Reading an antibody interface on an ATP synthase subunit

The starting design is an antibody Fv that sits against strands and loops of its target, the ATP synthase F1 delta/epsilon subunit N-terminal domain-containing protein from a Candidatus Kaiserbacteria bacterium.

Target: MRCVISSPTNTDTYATLRSVILPTVRGTEQVLSGHAEYITRIDSGDVRLEAEDGTVEAVPVHNAICWVSAGEVRIIL

Starting design: VH: QVQLQQSAAELARPGASVKMSCKASGYTFTDYYIHWIKQRPGQGLEWIGYINPGNGETEYNQKFRDKTTLTADKSSSTAYMQLSSLTSEDSAVYYCARGRKLNLNRIYWGQGTLVTVSA VL: QAVVTQESALTTSPGETVTLTCRSSTGAVTESNYANWVQEKPDHLFTGLIGGDNSRIPGVPARFSGSLIGDKAALTITGAQTEDEAIYFCALRSGNHLVFGGGTKLTVL

Predicted structure:
Amino acid sequence: MRCVISSPTNTDTYATLRSVILPTVRGTEQVLSGHAEYITRIDSGDVRLEAEDGTVEAVPVHNAICWVSAGEVRIIL
Amino acid sequence: QVQLQQSAAELARPGASVKMSCKASGYTFTDYYIHWIKQRPGQGLEWIGYINPGNGETEYNQKFRDKTTLTADKSSSTAYMQLSSLTSEDSAVYYCARGRKLNLNRIYWGQGTLVTVSA
Amino acid sequence: QAVVTQESALTTSPGETVTLTCRSSTGAVTESNYANWVQEKPDHLFTGLIGGDNSRIPGVPARFSGSLIGDKAALTITGAQTEDEAIYFCALRSGNHLVFGGGTKLTVL
């Protein structure tokens, strides 16, 4: 599964993730491969990116739109 | 623009400790990891470890775990590395670098701090 | 523990294309290793070139590109220039750790 974090000036791509944990306005959401398409929003919090080897990175995110589609998580800042 | 300003060169005796600083500017300090890297003269680069100033997470290369302590001060946007029990093997240039943990996009390097350990 | 291996030295000429490689002792270099590239110029001046997703760092000339070729990560300089004479390091992710290669001294004659 991939995660792409985009801002007006930058794009960061993460490949081969096991999961993405989103701190959405509706609560914490875990996205795995095969997750249904949906759109949500993050006010503020850490997106947790879990690699296949279990390594986790916390990426602080503010005022973002998240789009989950086709095995990809797009985070638009 | 992103800058990492490192503290001045250190001259120390064997057995002493030194603490060097890395002052960040031009970005939100808590949004990125600070990595530390060692370069001995005529040798390549060794990764020492990282700190996440936002949540306090640290990780160390096994070779440096008993040698180094990484800290950060959010209020001054400054990361620190302390080297203890100095030996001649610790004579090197030490760099801080800002980046992500999994990928190293947007990496920026400080200018380095020279440490000289002399009897 | 992974060992990252680079060519110790390469020589090229202005205008030529040169490719530097980066391999791991533990197996093929993949996208999950997030191979990244830095340049060292005289007086310990380190500049990031290529991020772990093969993106160029802002301000890096377009002649620098990163890729995976076979089992290795590669840095390609298309149309080398005399100012590209430097030492080039790759780093690979291994779990929470970074492992640097030994560096490649590029000479442009």

Numbering runs sequentially along each chain, and residues marked heavy or light belong to the antibody. In CDR-H3, heavy Lys101 and Leu102 make backbone hydrogen bonds to target Glu57, while heavy Asn103, Asn105 and Arg106 reach the target strand from Asn10 to Tyr14. Light Tyr34 meets target Tyr14 and Ala15, and light Arg93 forms a salt bridge with target Asp53. Every structure, gain, loss and tie described here is computed rather than measured.

What happens on changing heavy Asn52 to Thr in CDR-H2? The mutant comes out behind in the prediction, so the starting design remains the baseline. Asparagine only grazes target Ala58, and threonine holds no lasting contact. So small a difference does not readily explain the loss.

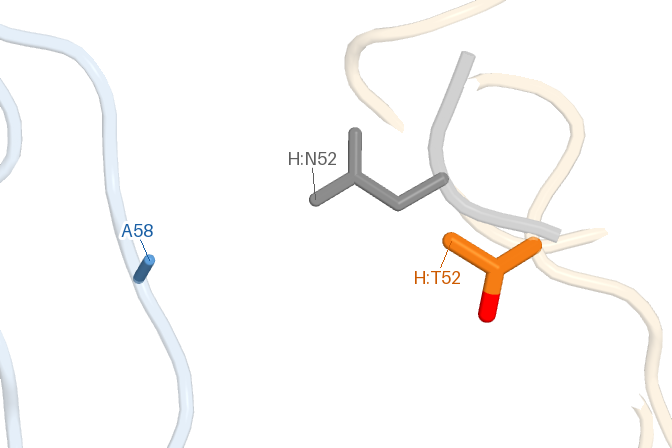
Heavy Asn52 to Thr is shown beside target Ala58, with the old side chain gray, the new one orange and the target blue. These views use one predicted model apiece and draw its polar contacts as dashes; some don't hold up in repeat predictions, and the text doesn't count them.

How does heavy Tyr33 to Arg in CDR-H1 fare together with heavy Arg100 to Tyr in CDR-H3? The calculation strongly disfavors the pair. Both original residues rest against target Glu57. Afterward, the new arginine forms a salt bridge with it and the new tyrosine lies against target Tyr14. This mutant alone cannot show which replacement is responsible.

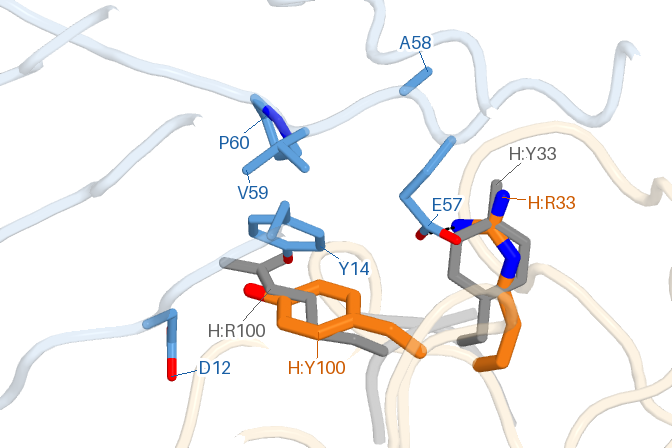
Heavy Tyr33 to Arg and Arg100 to Tyr are shown with target residues including Asp12, Tyr14 and Glu57.

What about light Ser32 to Leu in CDR-L1? The prediction is about level, and the baseline stays. Serine brushes target Thr16, whereas leucine leans on target Asp53. A hydrocarbon side chain may gain little from meeting a charged one.

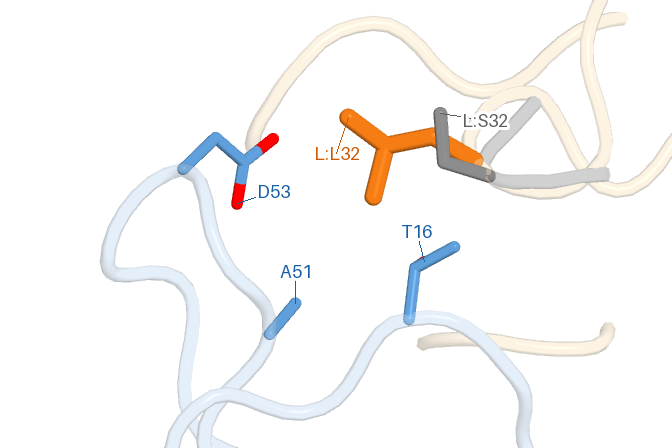
Light Ser32 to Leu is shown with target Thr16, Ala51 and Asp53.

What does heavy Tyr33 to Arg do alone? It is disfavored by the calculation. A salt bridge replaces the tyrosine's packing with target Glu57, but hydrogen bonds vanish between heavy Asn105 and target Asp12 and between light Asp53 and target Thr13. The loss is smaller than the double mutant's, suggesting that replacing heavy Arg100 adds a cost there.

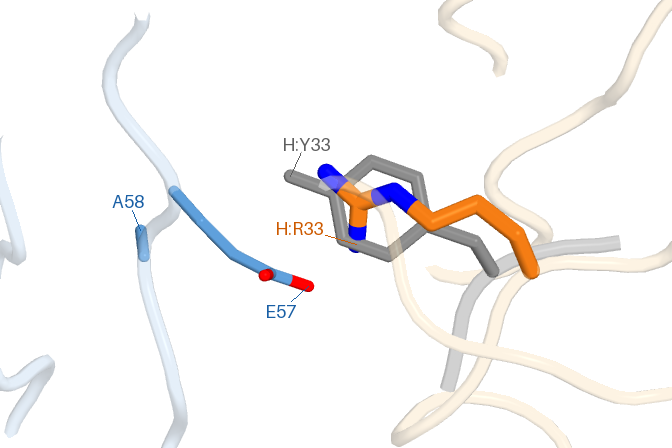
Heavy Tyr33 to Arg is shown with target Glu57 and Ala58.

How does the design respond to light Asn96 to Ser in CDR-L3? This mutant comes out ahead in the prediction and becomes the baseline. Either side chain only skims target Thr55, though heavy Lys101 now settles against target Val56. The smaller residue may let the neighboring loop seat better.

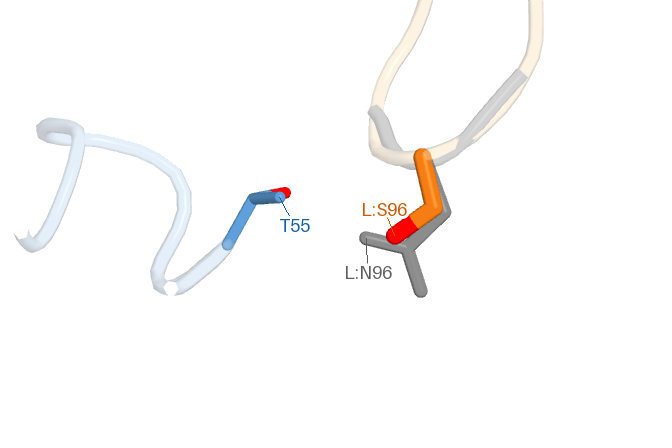
Light Asn96 to Ser is shown beside target Thr55.

What follows from light Asp53 to His in CDR-L2? The calculation finds little difference, and aspartate is kept. Histidine removes a negative charge close to target Asp12, but gives up the packing and hydrogen bond with target Thr13. Heavy Arg106 also loses its salt bridge to target Asp12. Relief from repulsion and lost contacts may roughly cancel.

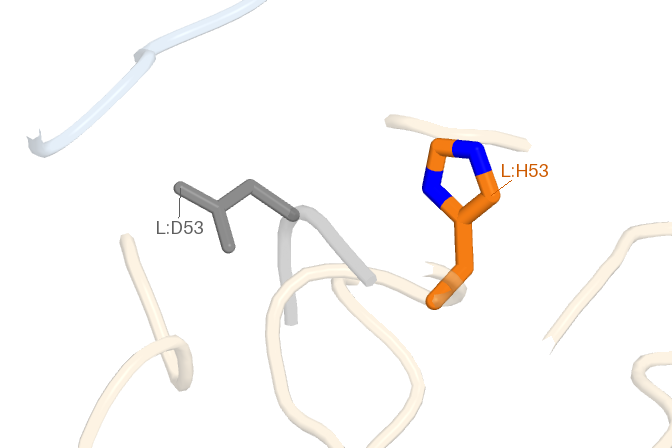
Light Asp53 to His is shown with the old binder laid onto the new pose and no target residue close enough to draw.

With light Ser96 in place, how does heavy Tyr33 to Arg fare? It again comes out behind in the prediction. The salt bridge to target Glu57 forms as before, while light Asp53 loses its hold on target Thr13. An attractive local charge pair may come at the expense of fit elsewhere.

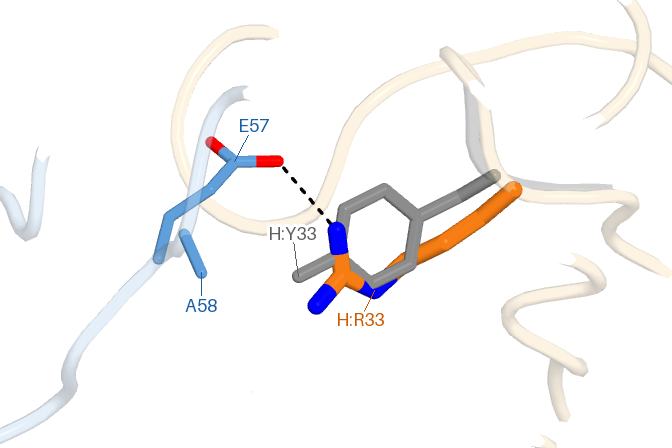
Heavy Tyr33 to Arg is drawn beside target Glu57 and Ala58.

And the opposite charge, heavy Tyr33 to Asp? The prediction is roughly a tie, so tyrosine stays. Aspartate sits near the similarly charged target Glu57, and heavy Lys101 lets go of target Val56. New contacts may compensate, including heavy Arg100 against target Val59 and a salt bridge from light Glu31 to target Arg2. Charge pairing alone does not explain this position.

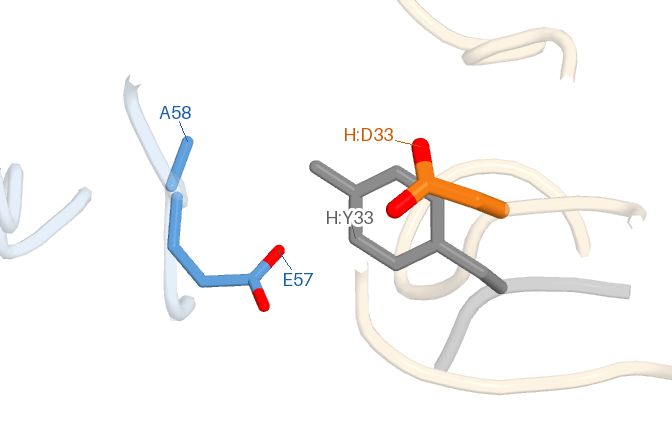
Heavy Tyr33 to Asp is shown with target Glu57 and Ala58.

What comes of heavy Lys101 to Val in CDR-H3? The calculation favors it, and it joins light Ser96 in the baseline. Valine gives up lysine's contacts with target Val56 but keeps the packing and backbone hydrogen bond with target Glu57. Heavy Tyr33 gains a hydrogen bond to the backbone of target Ala58, and heavy Arg100 meets target Val59. A compact, beta-branched residue tends toward an extended backbone, which may suit lying beside this strand.

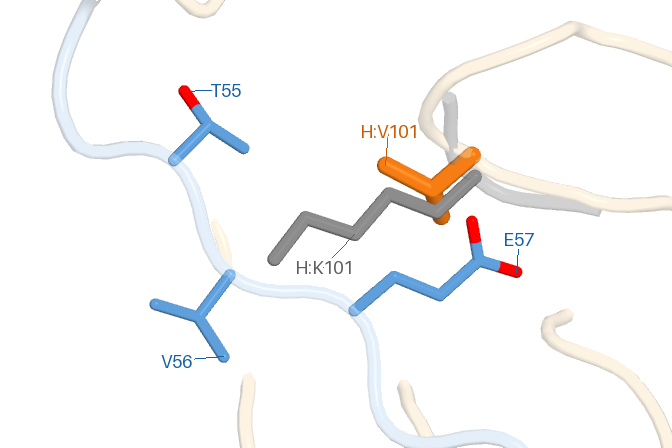
Heavy Lys101 to Val is shown with target Thr55, Val56 and Glu57.

Where does heavy Tyr33 to Leu land on this baseline? It comes out far behind in the prediction. Leucine scarcely reaches target Glu57 and has no hydroxyl to bond with the backbone of target Ala58. Given aspartate's earlier tie, the site may prefer a suitably placed polar group to plain hydrophobic bulk.

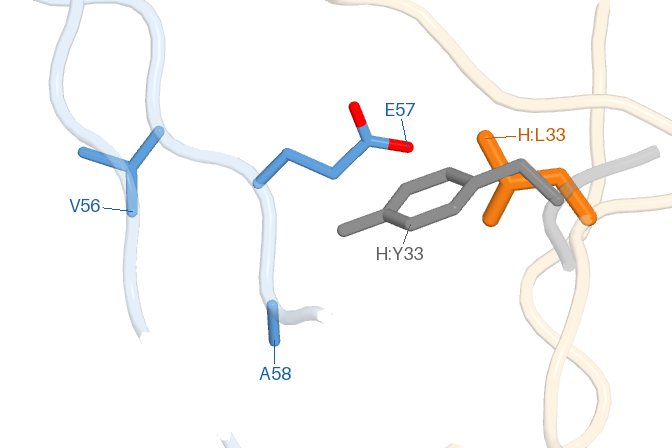
Heavy Tyr33 to Leu is shown with target Val56, Glu57 and Ala58.

What if heavy Asp31 to Leu in CDR-H1 accompanies heavy Asn103 to Gly in CDR-H3? This mutant is strongly disfavored by the calculation. Leucine makes fuller contact with target Pro60 than aspartate does. Glycine, however, loses asparagine's hydrogen bond to the backbone of target Thr13 and most of its contact with target Tyr14, and light Asp53 also releases that threonine. A loosened CDR-H3 is a plausible cause, but neither replacement is tested alone.

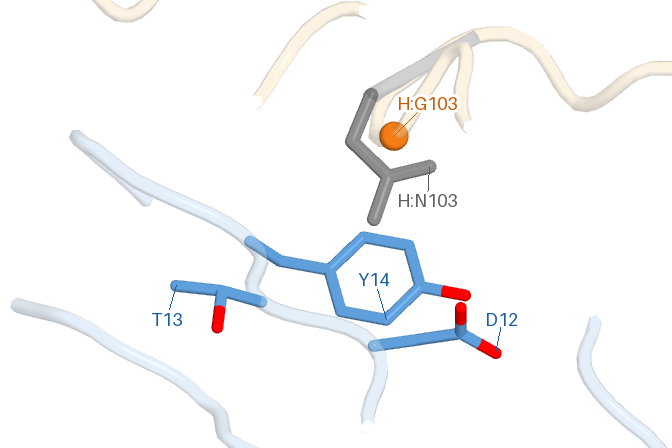
Heavy Asn103 to Gly is shown with target Asp12, Thr13 and Tyr14.

How does heavy Val101 to Phe compare? The prediction puts it behind the baseline. Phenylalanine keeps valine's contacts with target Glu57 and adds target Thr55, but neighboring heavy Leu102 loses touch with target Ala51. The ring may nudge that leucine out of place.

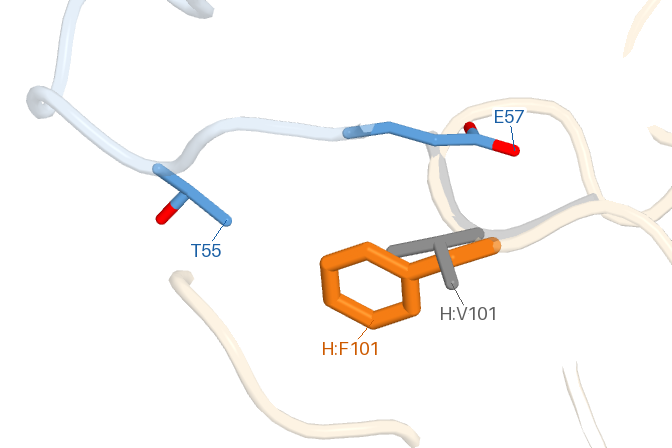
Heavy Val101 to Phe is shown with target Thr55 and Glu57.

Next door, what is the effect of heavy Leu102 to Lys? The calculation disfavors it by a wide margin. In the baseline, leucine nestles among target Tyr14, Leu49, Ala51, Thr55 and Glu57. Lysine retains the backbone hydrogen bond and adds a bond to target Thr55, but the packing disappears. This largely nonpolar patch probably accommodates a charged tip poorly.

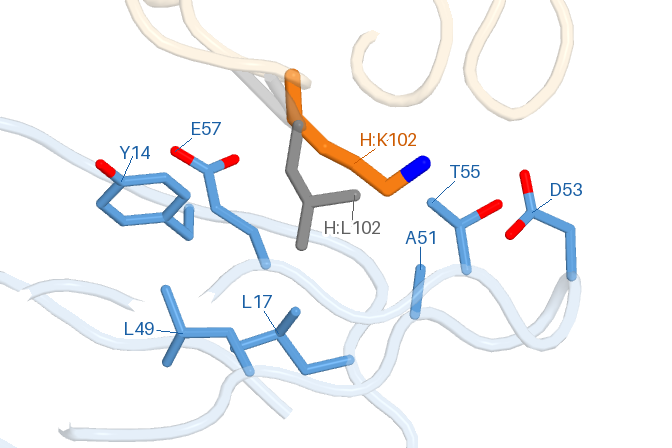
Heavy Leu102 to Lys is shown among target residues including Tyr14, Leu49, Ala51, Thr55 and Glu57.

Farther along the loop, what does heavy Asn105 to Phe do? It comes out behind in the prediction. Asparagine's hydrogen bond to target Asp12 is gone, and the ring finds no stable partner. Heavy Asn103 also parts from target Thr13 and Tyr14, suggesting that the disturbance spreads along the loop.

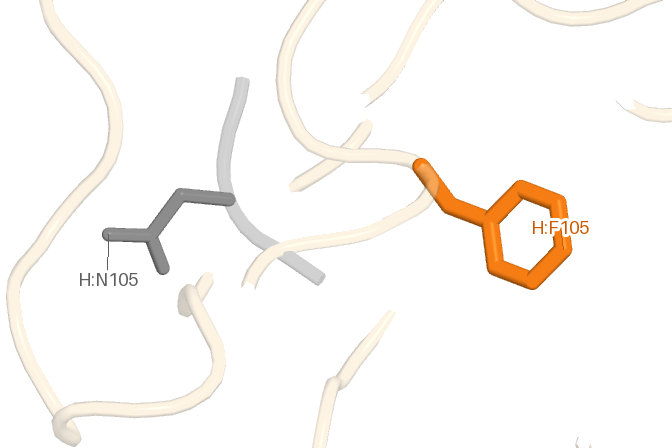
Heavy Asn105 to Phe is shown with the old binder overlaid on the new pose and no target residue near enough to draw.

What about the adjacent heavy Arg106 to Thr? This replacement is disfavored by the calculation. Arginine lies against target Asn10, hydrogen bonds to it and forms a salt bridge with target Asp12. Threonine keeps none of this, probably because it is short and uncharged, and heavy Asn105 loses its bond to the same aspartate.

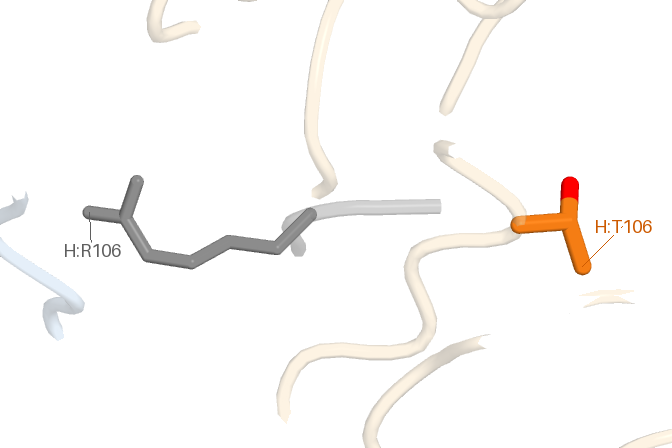
Heavy Arg106 to Thr is shown with the old binder placed on the new pose and no target residue within drawing range.

What results from light Ile57 to Glu in CDR-L2 with light Leu98 to Ile in CDR-L3? The pair comes out ahead in the prediction and is carried forward. Neither position holds a lasting target contact before or after, and heavy Arg106 loses its hydrogen bond to target Asn10. The contacts do not explain the gain, and neither replacement can be credited separately.

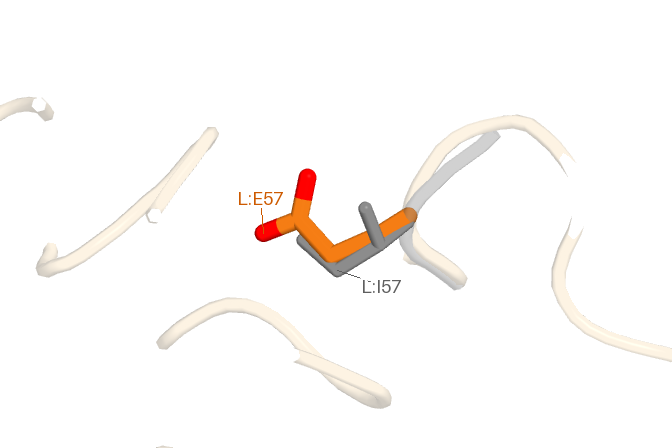
Light Ile57 to Glu is shown with no target residue close enough to draw.

The best design overall combines heavy Lys101 to Val with light Asn96 to Ser, Ile57 to Glu and Leu98 to Ile. It comes out far ahead of the start in the prediction, and its interface is modelled with confidence.

Final design: VH: QVQLQQSAAELARPGASVKMSCKASGYTFTDYYIHWIKQRPGQGLEWIGYINPGNGETEYNQKFRDKTTLTADKSSSTAYMQLSSLTSEDSAVYYCARGRVLNLNRIYWGQGTLVTVSA VL: QAVVTQESALTTSPGETVTLTCRSSTGAVTESNYANWVQEKPDHLFTGLIGGDNSREPGVPARFSGSLIGDKAALTITGAQTEDEAIYFCALRSGSHIVFGGGTKLTVL

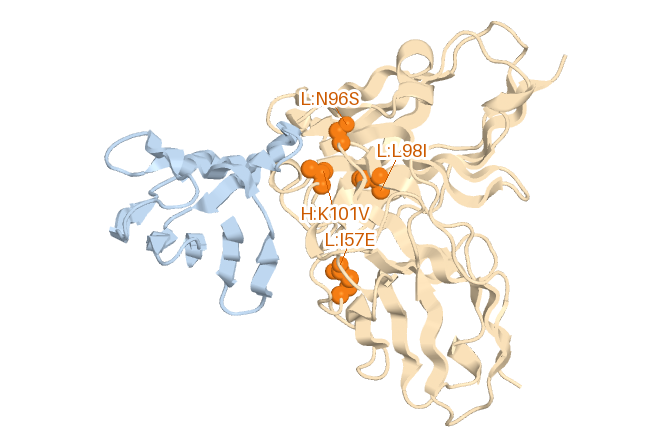
The final complex shows the target in pale blue, the binder in pale orange and the side chains that differ from the start as orange spheres.

Against this target, the predictions favor a CDR-H3 that joins a nonpolar center to polar flanks. Compact heavy Val101 and hydrophobic heavy Leu102 bond through their backbones to target Glu57, with the leucine tucked against target Tyr14 and Leu49. Heavy Asn103 and Asn105 offer hydrogen bonds to target Thr13 and Asp12, while heavy Arg100 and Arg106 supply positive charge for that aspartate. Outside this loop, tyrosine suits heavy position 33, although aspartate ties with it on an earlier baseline. The light chain does better with small Ser96 and with Glu57 and Ile98 together; its Glu31, Tyr34 and Arg93 contact the target but remain untested.

The predictions disfavor arginine or leucine at heavy 33, phenylalanine at heavy 101 or 105, lysine at heavy 102 and threonine at heavy 106. An added salt bridge or a larger side chain is best judged by what happens to the rest of the modelled interface.